Changing a minibinder against Shenzhenvirus peptidase S8

The target was peptidase S8 from Shenzhenvirus, possibly just one domain of it. Its site was a largely helical surface with both nonpolar and charged side chains.

Target sequence: MDEITFKLIRDKAEVDLLIALRSSIDEVYMSAKNERKNQMEEAGYDTKEPDINRSCHTYALADTMEWLVRAVDSYIEVGIATMESATETKH

The starting binder, 68 residues with two helices facing the site: MSAKERREEMLRIWKENRKELIAEMEDLVFNSDLDPDEILEKMIELLRKFIRVVFDKFQEVIEEDEEQ

Predicted structure:
């Protein structure tokens, strides 16, 4: 694979992937937070209690982190496969 | 190195660096005193930094292969 093709894949990651993640991350976090609060309320906890509320926020952020990592994993794997196809004419 | 071997090396590089990214993000989530909005922004900044580091290492693999 030539250097120009690699730089295009890298620059696309910084522009397209990060823009897409930035545009979605707030909704992902809010959805995760609401789900964590619902689960805690179903278990009988008062989600307005400060320690419970903080726990919901913290675990929602962890859920959001997992979402980010999975999205990047997929992008990196696709990016590597694209670089291999650009190097080989028989893909 | 074969195209398969290069692909496996790049995936190994990503998986090793991913452990460091996760550790830094976990520190933000569990050990910082920042508001959730600030943590979300810092996650994106941290991701930008790690993507650059990883692709610089990928470029080293490609350059070594092309020099053969």
């Amino acid at each position: 694979m030539d250097e120009i093709t690699f730089k295009l894949i890298r620059d696309k990651a910084e522009v397209d992937l990060l823009i897409a993640l930035r545009s979605s991350i707030d909704e992902v976090y809010m959805s995760a937070k609401n789900e964590r609060k619902n689960q805690m309320e179903e278990a009988g906890y008062d989600t307005k209690e400060p320690d419970i509320n903080r726990s919901c926020h913290t675990y929602a952020l962890a859920d959001t982190m997992e979402w980010l990592v999975r999205a990047v994993d997929s992008y990196i794997e696709v990016g590597i496969a694209t670089m291999e196809s650009a190097t080989e004419t028989k893909h | 190195m074969s195209a398969k071997e290069r692909r496996e090396e790049m995936l190994r590089i990503w998986k090793e660096n991913r452990k460091e990214l996760i550790a830094e993000m976990e520190d933000l989530v569990f050990n910082s005193d920042l508001d959730p909005d600030e943590i979300l922004e810092k996650m994106i900044e941290l991701l930008r930094k790690f993507i650059r580091v990883v692709f610089d290492k990928f470029q080293e693999v490609i350059e070594e292969d092309e020099e053969q």

All structures and effects here came from computed predictions of the interface, with nothing measured in the laboratory. Each variant was compared with its parent sequence, the best design up to that point, and only changes that improved on it were carried forward.

1. The first variant put serine in place of binder Arg6, valine in place of Leu11 and arginine in place of Ile44. On the target, Arg6 had grazed Thr87, Leu11 had rested on Ile80, and Ile44 had nestled against Leu21, Arg22 and Ile25. Predicted binding was greatly reduced. Ser6 and Val11 made little contact, while Arg44 kept target Ile25 and formed a salt bridge with Asp26. That bridge probably could not repay the lost nonpolar packing, though no change was tested alone.

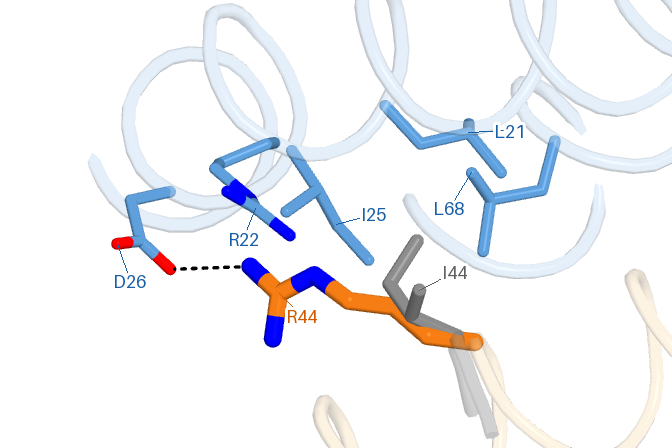
Arginine in place of binder Ile44, near target Leu21, Arg22, Ile25 and Asp26, with the old side chain gray, the new one orange and target residues blue. Throughout, dashed lines are the polar contacts of just the one model drawn; the text counts only contacts that most of the models share.

2. Next came leucine in place of Phe55, whose ring on the binder's second helix lay against target Arg10, Ile76 and Met83. Predicted binding was essentially unchanged. Leucine kept only Arg10, through packing and a backbone hydrogen bond, suggesting that the aromatic ring was dispensable.

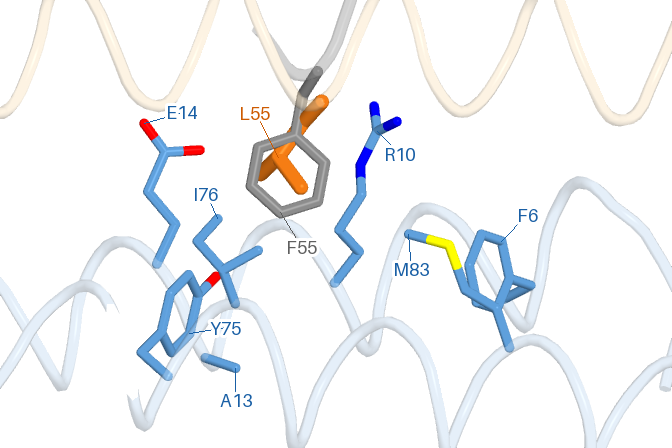
Leucine in place of binder Phe55, with target Arg10, Ile76 and Met83.

3. This variant had glutamate in place of Arg18 and isoleucine in place of Arg48. Arg18 had touched target Val69 and formed a salt bridge with Asp73, while Arg48 had leaned on target Leu18. The variant was level with the parent sequence by the score. Glu18 sat near the similarly negative Asp73, and Ile48 only brushed the target. The contacts did not explain why the charge reversal was tolerated.

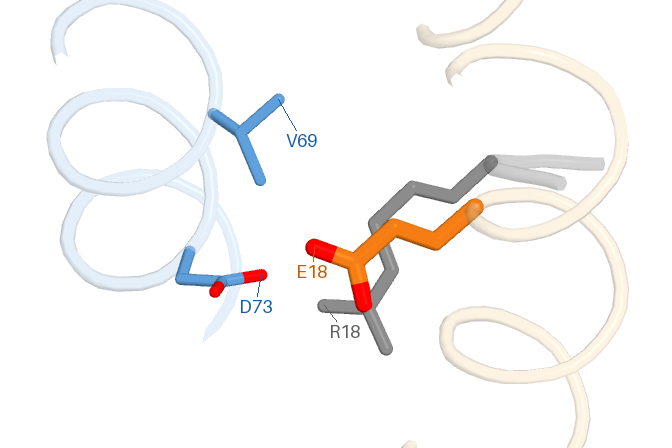
Glutamate in place of binder Arg18, with target Val69 and Asp73.

4. At the start of the first helix, methionine went in place of Ala3, which touched target Glu88. Predicted affinity stayed about the same. The longer side chain also reached target Glu84, but a nonpolar group presumably had little to offer these acidic neighbors.

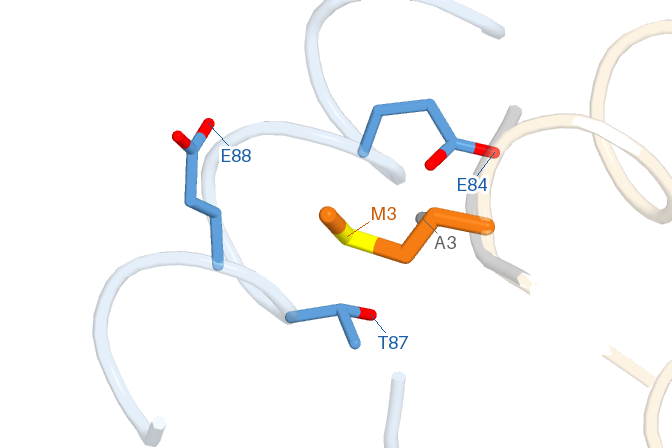
Methionine in place of binder Ala3, with target Glu84 and Glu88.

5. The first helix then received phenylalanine in place of Leu11 and serine in place of Val29. Leu11 had contacted target Ile80, and Val29 had sat among target Thr58, Leu61 and Ala62. This variant underperformed in silico. Phe11 kept Ile80 and added target Glu77, but Ser29 scarcely reached Leu61. A small polar group on a mostly nonpolar patch seemed the likelier cause, although it was not isolated.

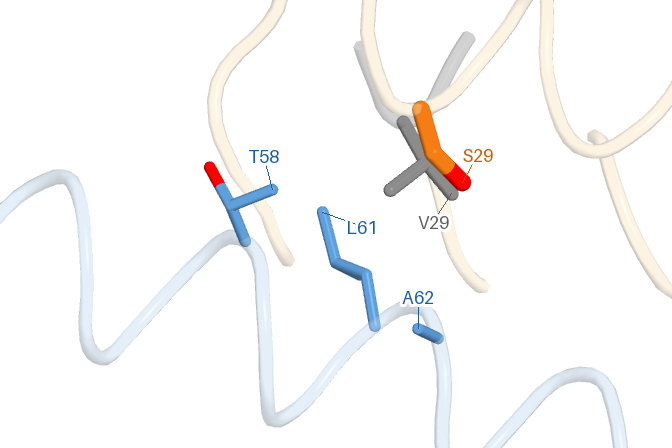
Serine in place of binder Val29, with target Thr58, Leu61 and Ala62.

6. On the second helix, tyrosine went in place of Leu40, valine in place of Glu41 and arginine in place of Ile44. Leu40 had fitted against target Ile25, Tyr29, Leu61 and Thr64, Glu41 had paired with target Arg22, and Ile44 had covered target Leu21, Arg22 and Ile25. Predicted affinity was much lower. Tyr40 and Arg44 both made polar contacts with target Asp26, but the Glu41 salt bridge vanished and Arg44 brought positive charge beside Arg22. Both variants carrying Arg44 had fared badly, suggesting, without proving, that this position suited a nonpolar residue.

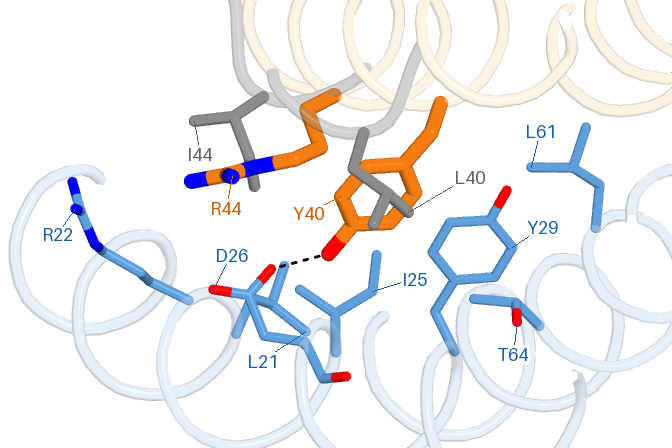
Tyrosine and arginine in place of binder Leu40 and Ile44, with target Arg22, Ile25, Asp26 and Tyr29.

7. Here valine stood in place of Trp14 and methionine in place of Ile39. The tryptophan had lain across target Val72, Asp73 and Ile76, hydrogen bonding to Asp73, and Ile39 had touched target Leu61. The result was far inferior by the score. Met39 still met Leu61, whereas Val14 kept only Ile76, and other first-helix contacts fell away. Losing the indole, which combines a broad surface with a hydrogen bond donor, was the more plausible of the two causes.

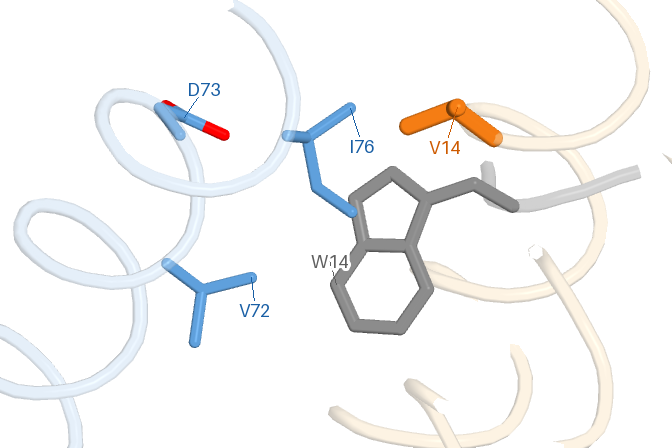
Valine in place of binder Trp14, with target Val72, Asp73 and Ile76.

8. The next changes were alanine in place of Pro36, leucine in place of Ile51 and isoleucine in place of Phe58. Pro36 had met target Tyr29 and Leu61, Ile51 had skimmed target Leu17 and Leu18, and Phe58 had covered target Ile76 and Ile80. Predicted binding was about unchanged. Ala36 kept the proline's partners, Leu51 settled on Leu18, and Ile58 made only light contact. Small gains and losses among these nonpolar residues may have balanced.

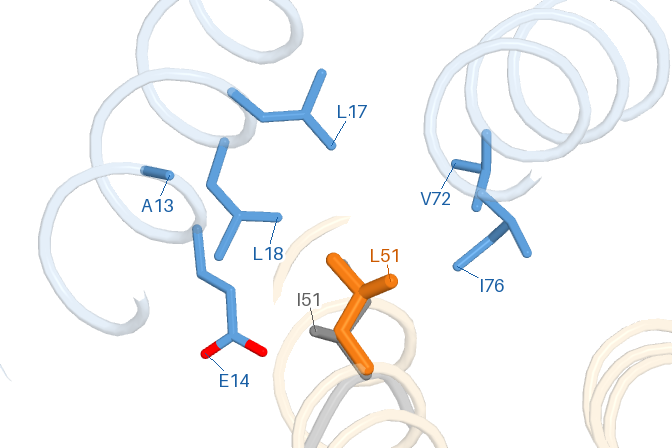
Leucine in place of binder Ile51, with target Leu17 and Leu18.

9. Glutamate was then tried in place of Phe58, the ring against target Ile76 and Ile80. Predicted binding was reduced. Glu58 formed a salt bridge with target Arg10, but binder Asp56 lost its own bridge to that residue. Since the loosely fitting isoleucine had been tolerated, the trouble was probably a charge beside a nonpolar surface, more than the missing ring.

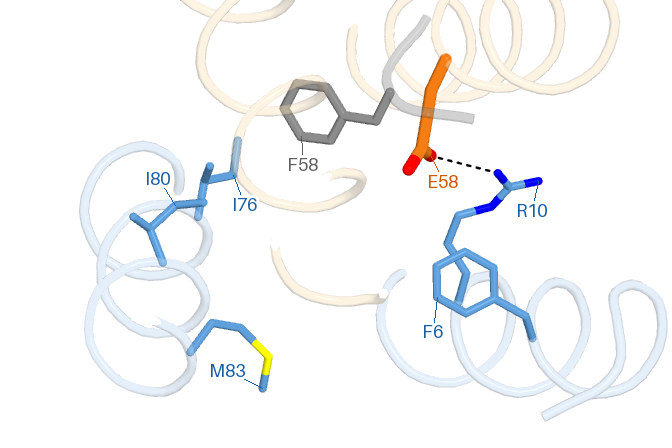
Glutamate in place of binder Phe58, with target Arg10, Ile76 and Ile80.

10. Another single change put alanine in place of Val54, a second-helix residue with no consistent target contact. This variant outperformed the parent sequence in silico and replaced it. Ala54 only grazed target Ile76, while binder Ile51 gained target Tyr75 and some other contacts disappeared. The smaller side chain may have let the helices settle differently, but the contacts gave no clear explanation.

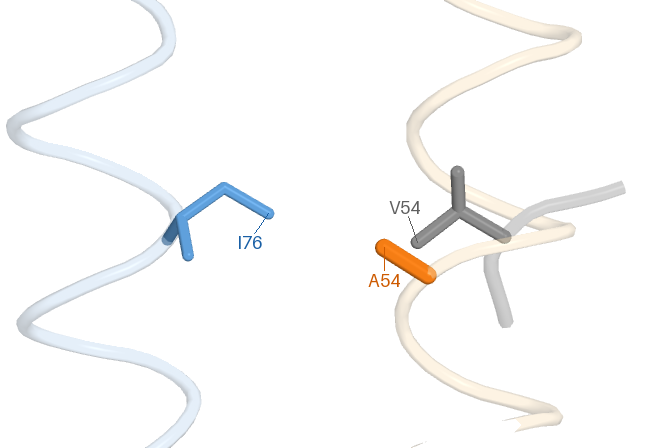
Alanine in place of binder Val54, with target Ile76.

11. With Ala54 retained, serine went in place of Phe30, phenylalanine in place of Pro36 and lysine in place of Arg52. Phe30 had touched target Thr58, Pro36 had met target Tyr29 and Leu61, and Arg52 had formed a salt bridge with target Glu14. Predicted affinity was lower. Ser30 and Lys52 made no lasting contact, and Phe36 kept only Tyr29. Thinner packing near the binder's turn, the lost bridge, or both could have been responsible.

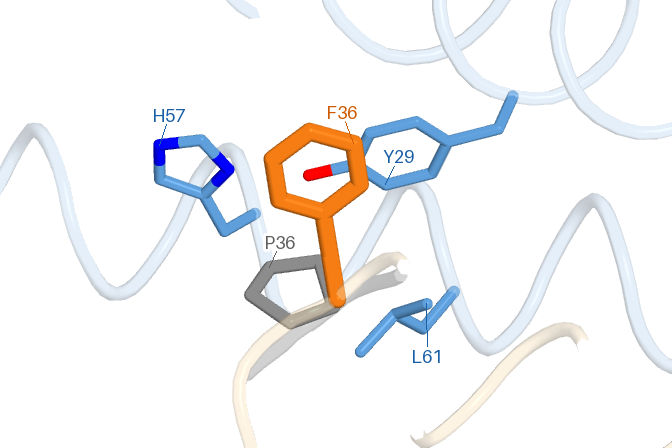
Phenylalanine in place of binder Pro36, with target Tyr29, His57 and Leu61.

12. This variant carried lysine in place of Ala3 and tyrosine in place of Gln59. In the parent sequence, those residues only brushed target Glu84 and Met83, respectively. Predicted binding was improved, and both changes were kept. Lys3 formed a salt bridge with target Glu88. Tyr59 lay against target Met1, Glu3 and Phe6 and hydrogen bonded to the Glu3 backbone. Either the complementary charge or the ring with its hydroxyl could have supplied the gain.

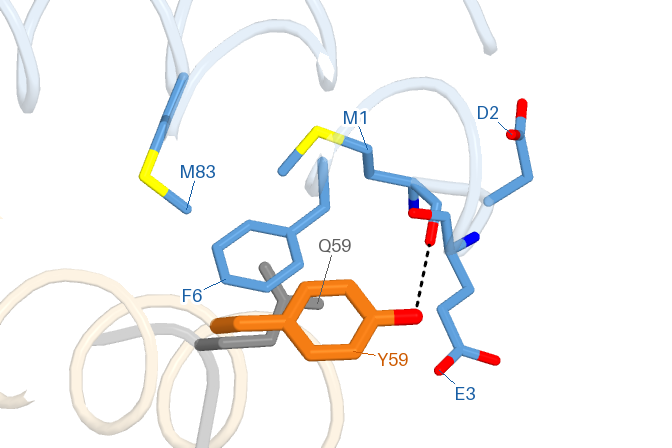
Tyrosine in place of binder Gln59, with target Met1, Glu3 and Phe6.

13. Isoleucine followed in place of Val29, which now rested on target Leu61 and Ala62. In silico, the variant roughly matched the parent sequence. Ile29 touched target Thr58, Leu61 and Met65, so the patch apparently accepted a slightly larger branched side chain without rewarding it.

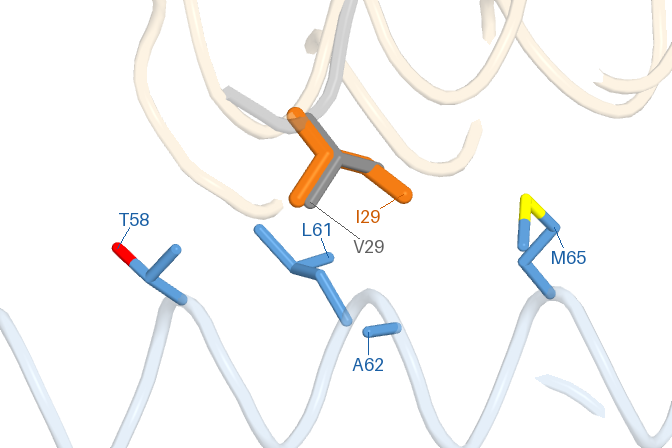
Isoleucine in place of binder Val29, with target Thr58, Leu61, Ala62 and Met65.

14. Then came arginine in place of Leu11, asparagine in place of Ile51 and leucine in place of Phe55. Leu11 had touched target Ile80, Ile51 had met target Leu17 and Val72, and Phe55 had spanned target Phe6, Arg10, Ala13, Gly79 and Met83. The variant was superior by the score and became the parent sequence. Arg11 formed a salt bridge with target Glu77, Asn51 kept Leu17, and Leu55 kept Arg10, Gly79 and Met83. Leu55 alone had been neutral in an earlier background, making the new bridge an attractive explanation, though the changes were not separated here.

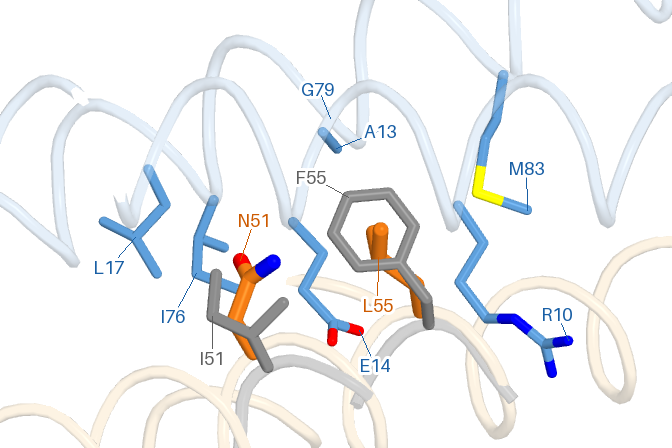
Leucine and asparagine in place of binder Phe55 and Ile51, with target Arg10, Leu17, Gly79 and Met83.

15. Methionine went in place of Val29, isoleucine in place of Asn51 and glycine in place of Tyr59. Val29 had contacted target Leu61 and Ala62, Asn51 had touched target Leu17, and Tyr59 had held target Met1, Glu3 and Phe6. Predicted binding was sharply reduced. Met29 and Ile51 both added contacts, but Gly59 lost the backbone hydrogen bonds to the target and nearly all the packing. Removing tyrosine was the likeliest cause, perhaps compounded by glycine's tendency to destabilize helices.

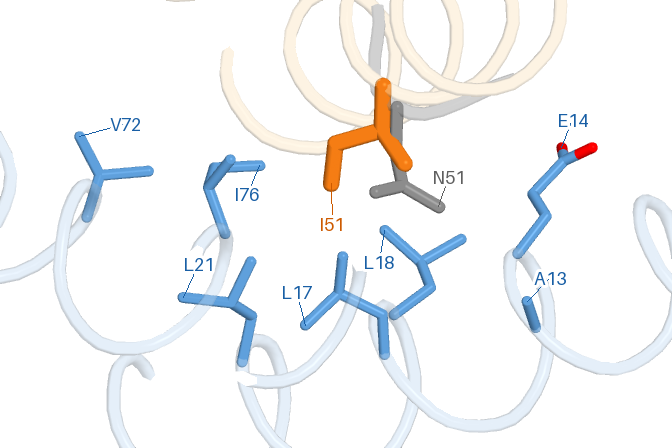
Isoleucine in place of binder Asn51, with target Glu14 and Leu17.

16. The second helix received phenylalanine in place of Ile39, which touched target Leu61, and methionine in place of Leu55, which met target Arg10, Gly79 and Met83. The variant underperformed the parent sequence in silico. Both new residues kept the same partners, but binder Pro36 and Leu40 lost Leu61. The bulkier ring may have displaced these neighbors, although a cost from methionine could not be excluded.

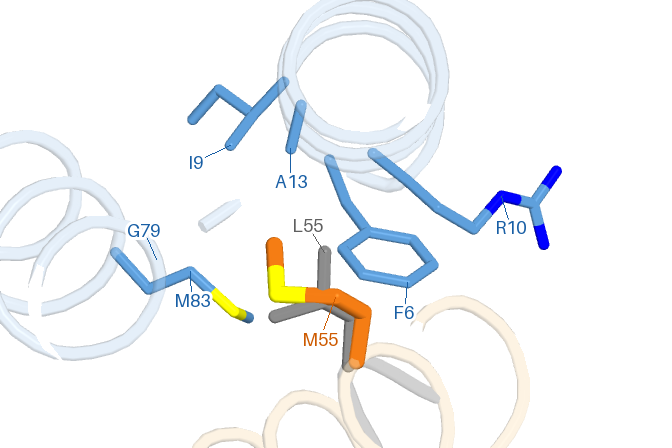
Methionine in place of binder Leu55, with target Arg10, Gly79 and Met83.

The best design overall was variant 14, which carried Lys3, Arg11, Asn51, Ala54, Leu55 and Tyr59. Its predicted binding was greatly improved over the start, and its interface was modelled with confidence.

Its sequence: MSKKERREEMRRIWKENRKELIAEMEDLVFNSDLDPDEILEKMIELLRKFNRVALDKFYEVIEEDEEQ

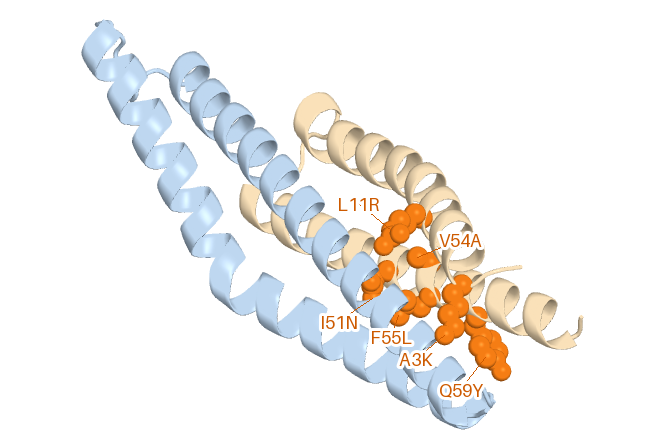
The final complex, with the target pale blue, the binder pale orange and side chains that differ from the start as orange spheres.

Taken together, the predictions favored a nonpolar core bordered by complementary charges. Binder Trp14 lay on target Val72 and Ile76 while hydrogen bonding to Asp73. Valine or isoleucine suited binder position 29, and Ile39, Leu40 and Ile44 covered the surface around target Leu21, Ile25 and Leu61. Farther along the binder, the predictions favored a small residue at 54 and accepted leucine or phenylalanine at 55 and a nonpolar residue at 58. Tyrosine at 59, against the target's amino terminus, and positive residues at 3 and 11, facing target Glu88 and Glu77, belonged to favored variants, though only in combination with other changes.

The clearest thing to avoid was negative charge at binder position 58. With less certainty, because the changes came in groups, the predictions also disfavored arginine at 44, serine at 29, aromatic bulk at 36 or 39, and small residues in place of Trp14, Phe30 or Tyr59. New salt bridges were no guarantee of a predicted gain, and appeared most useful where they left the nonpolar core intact.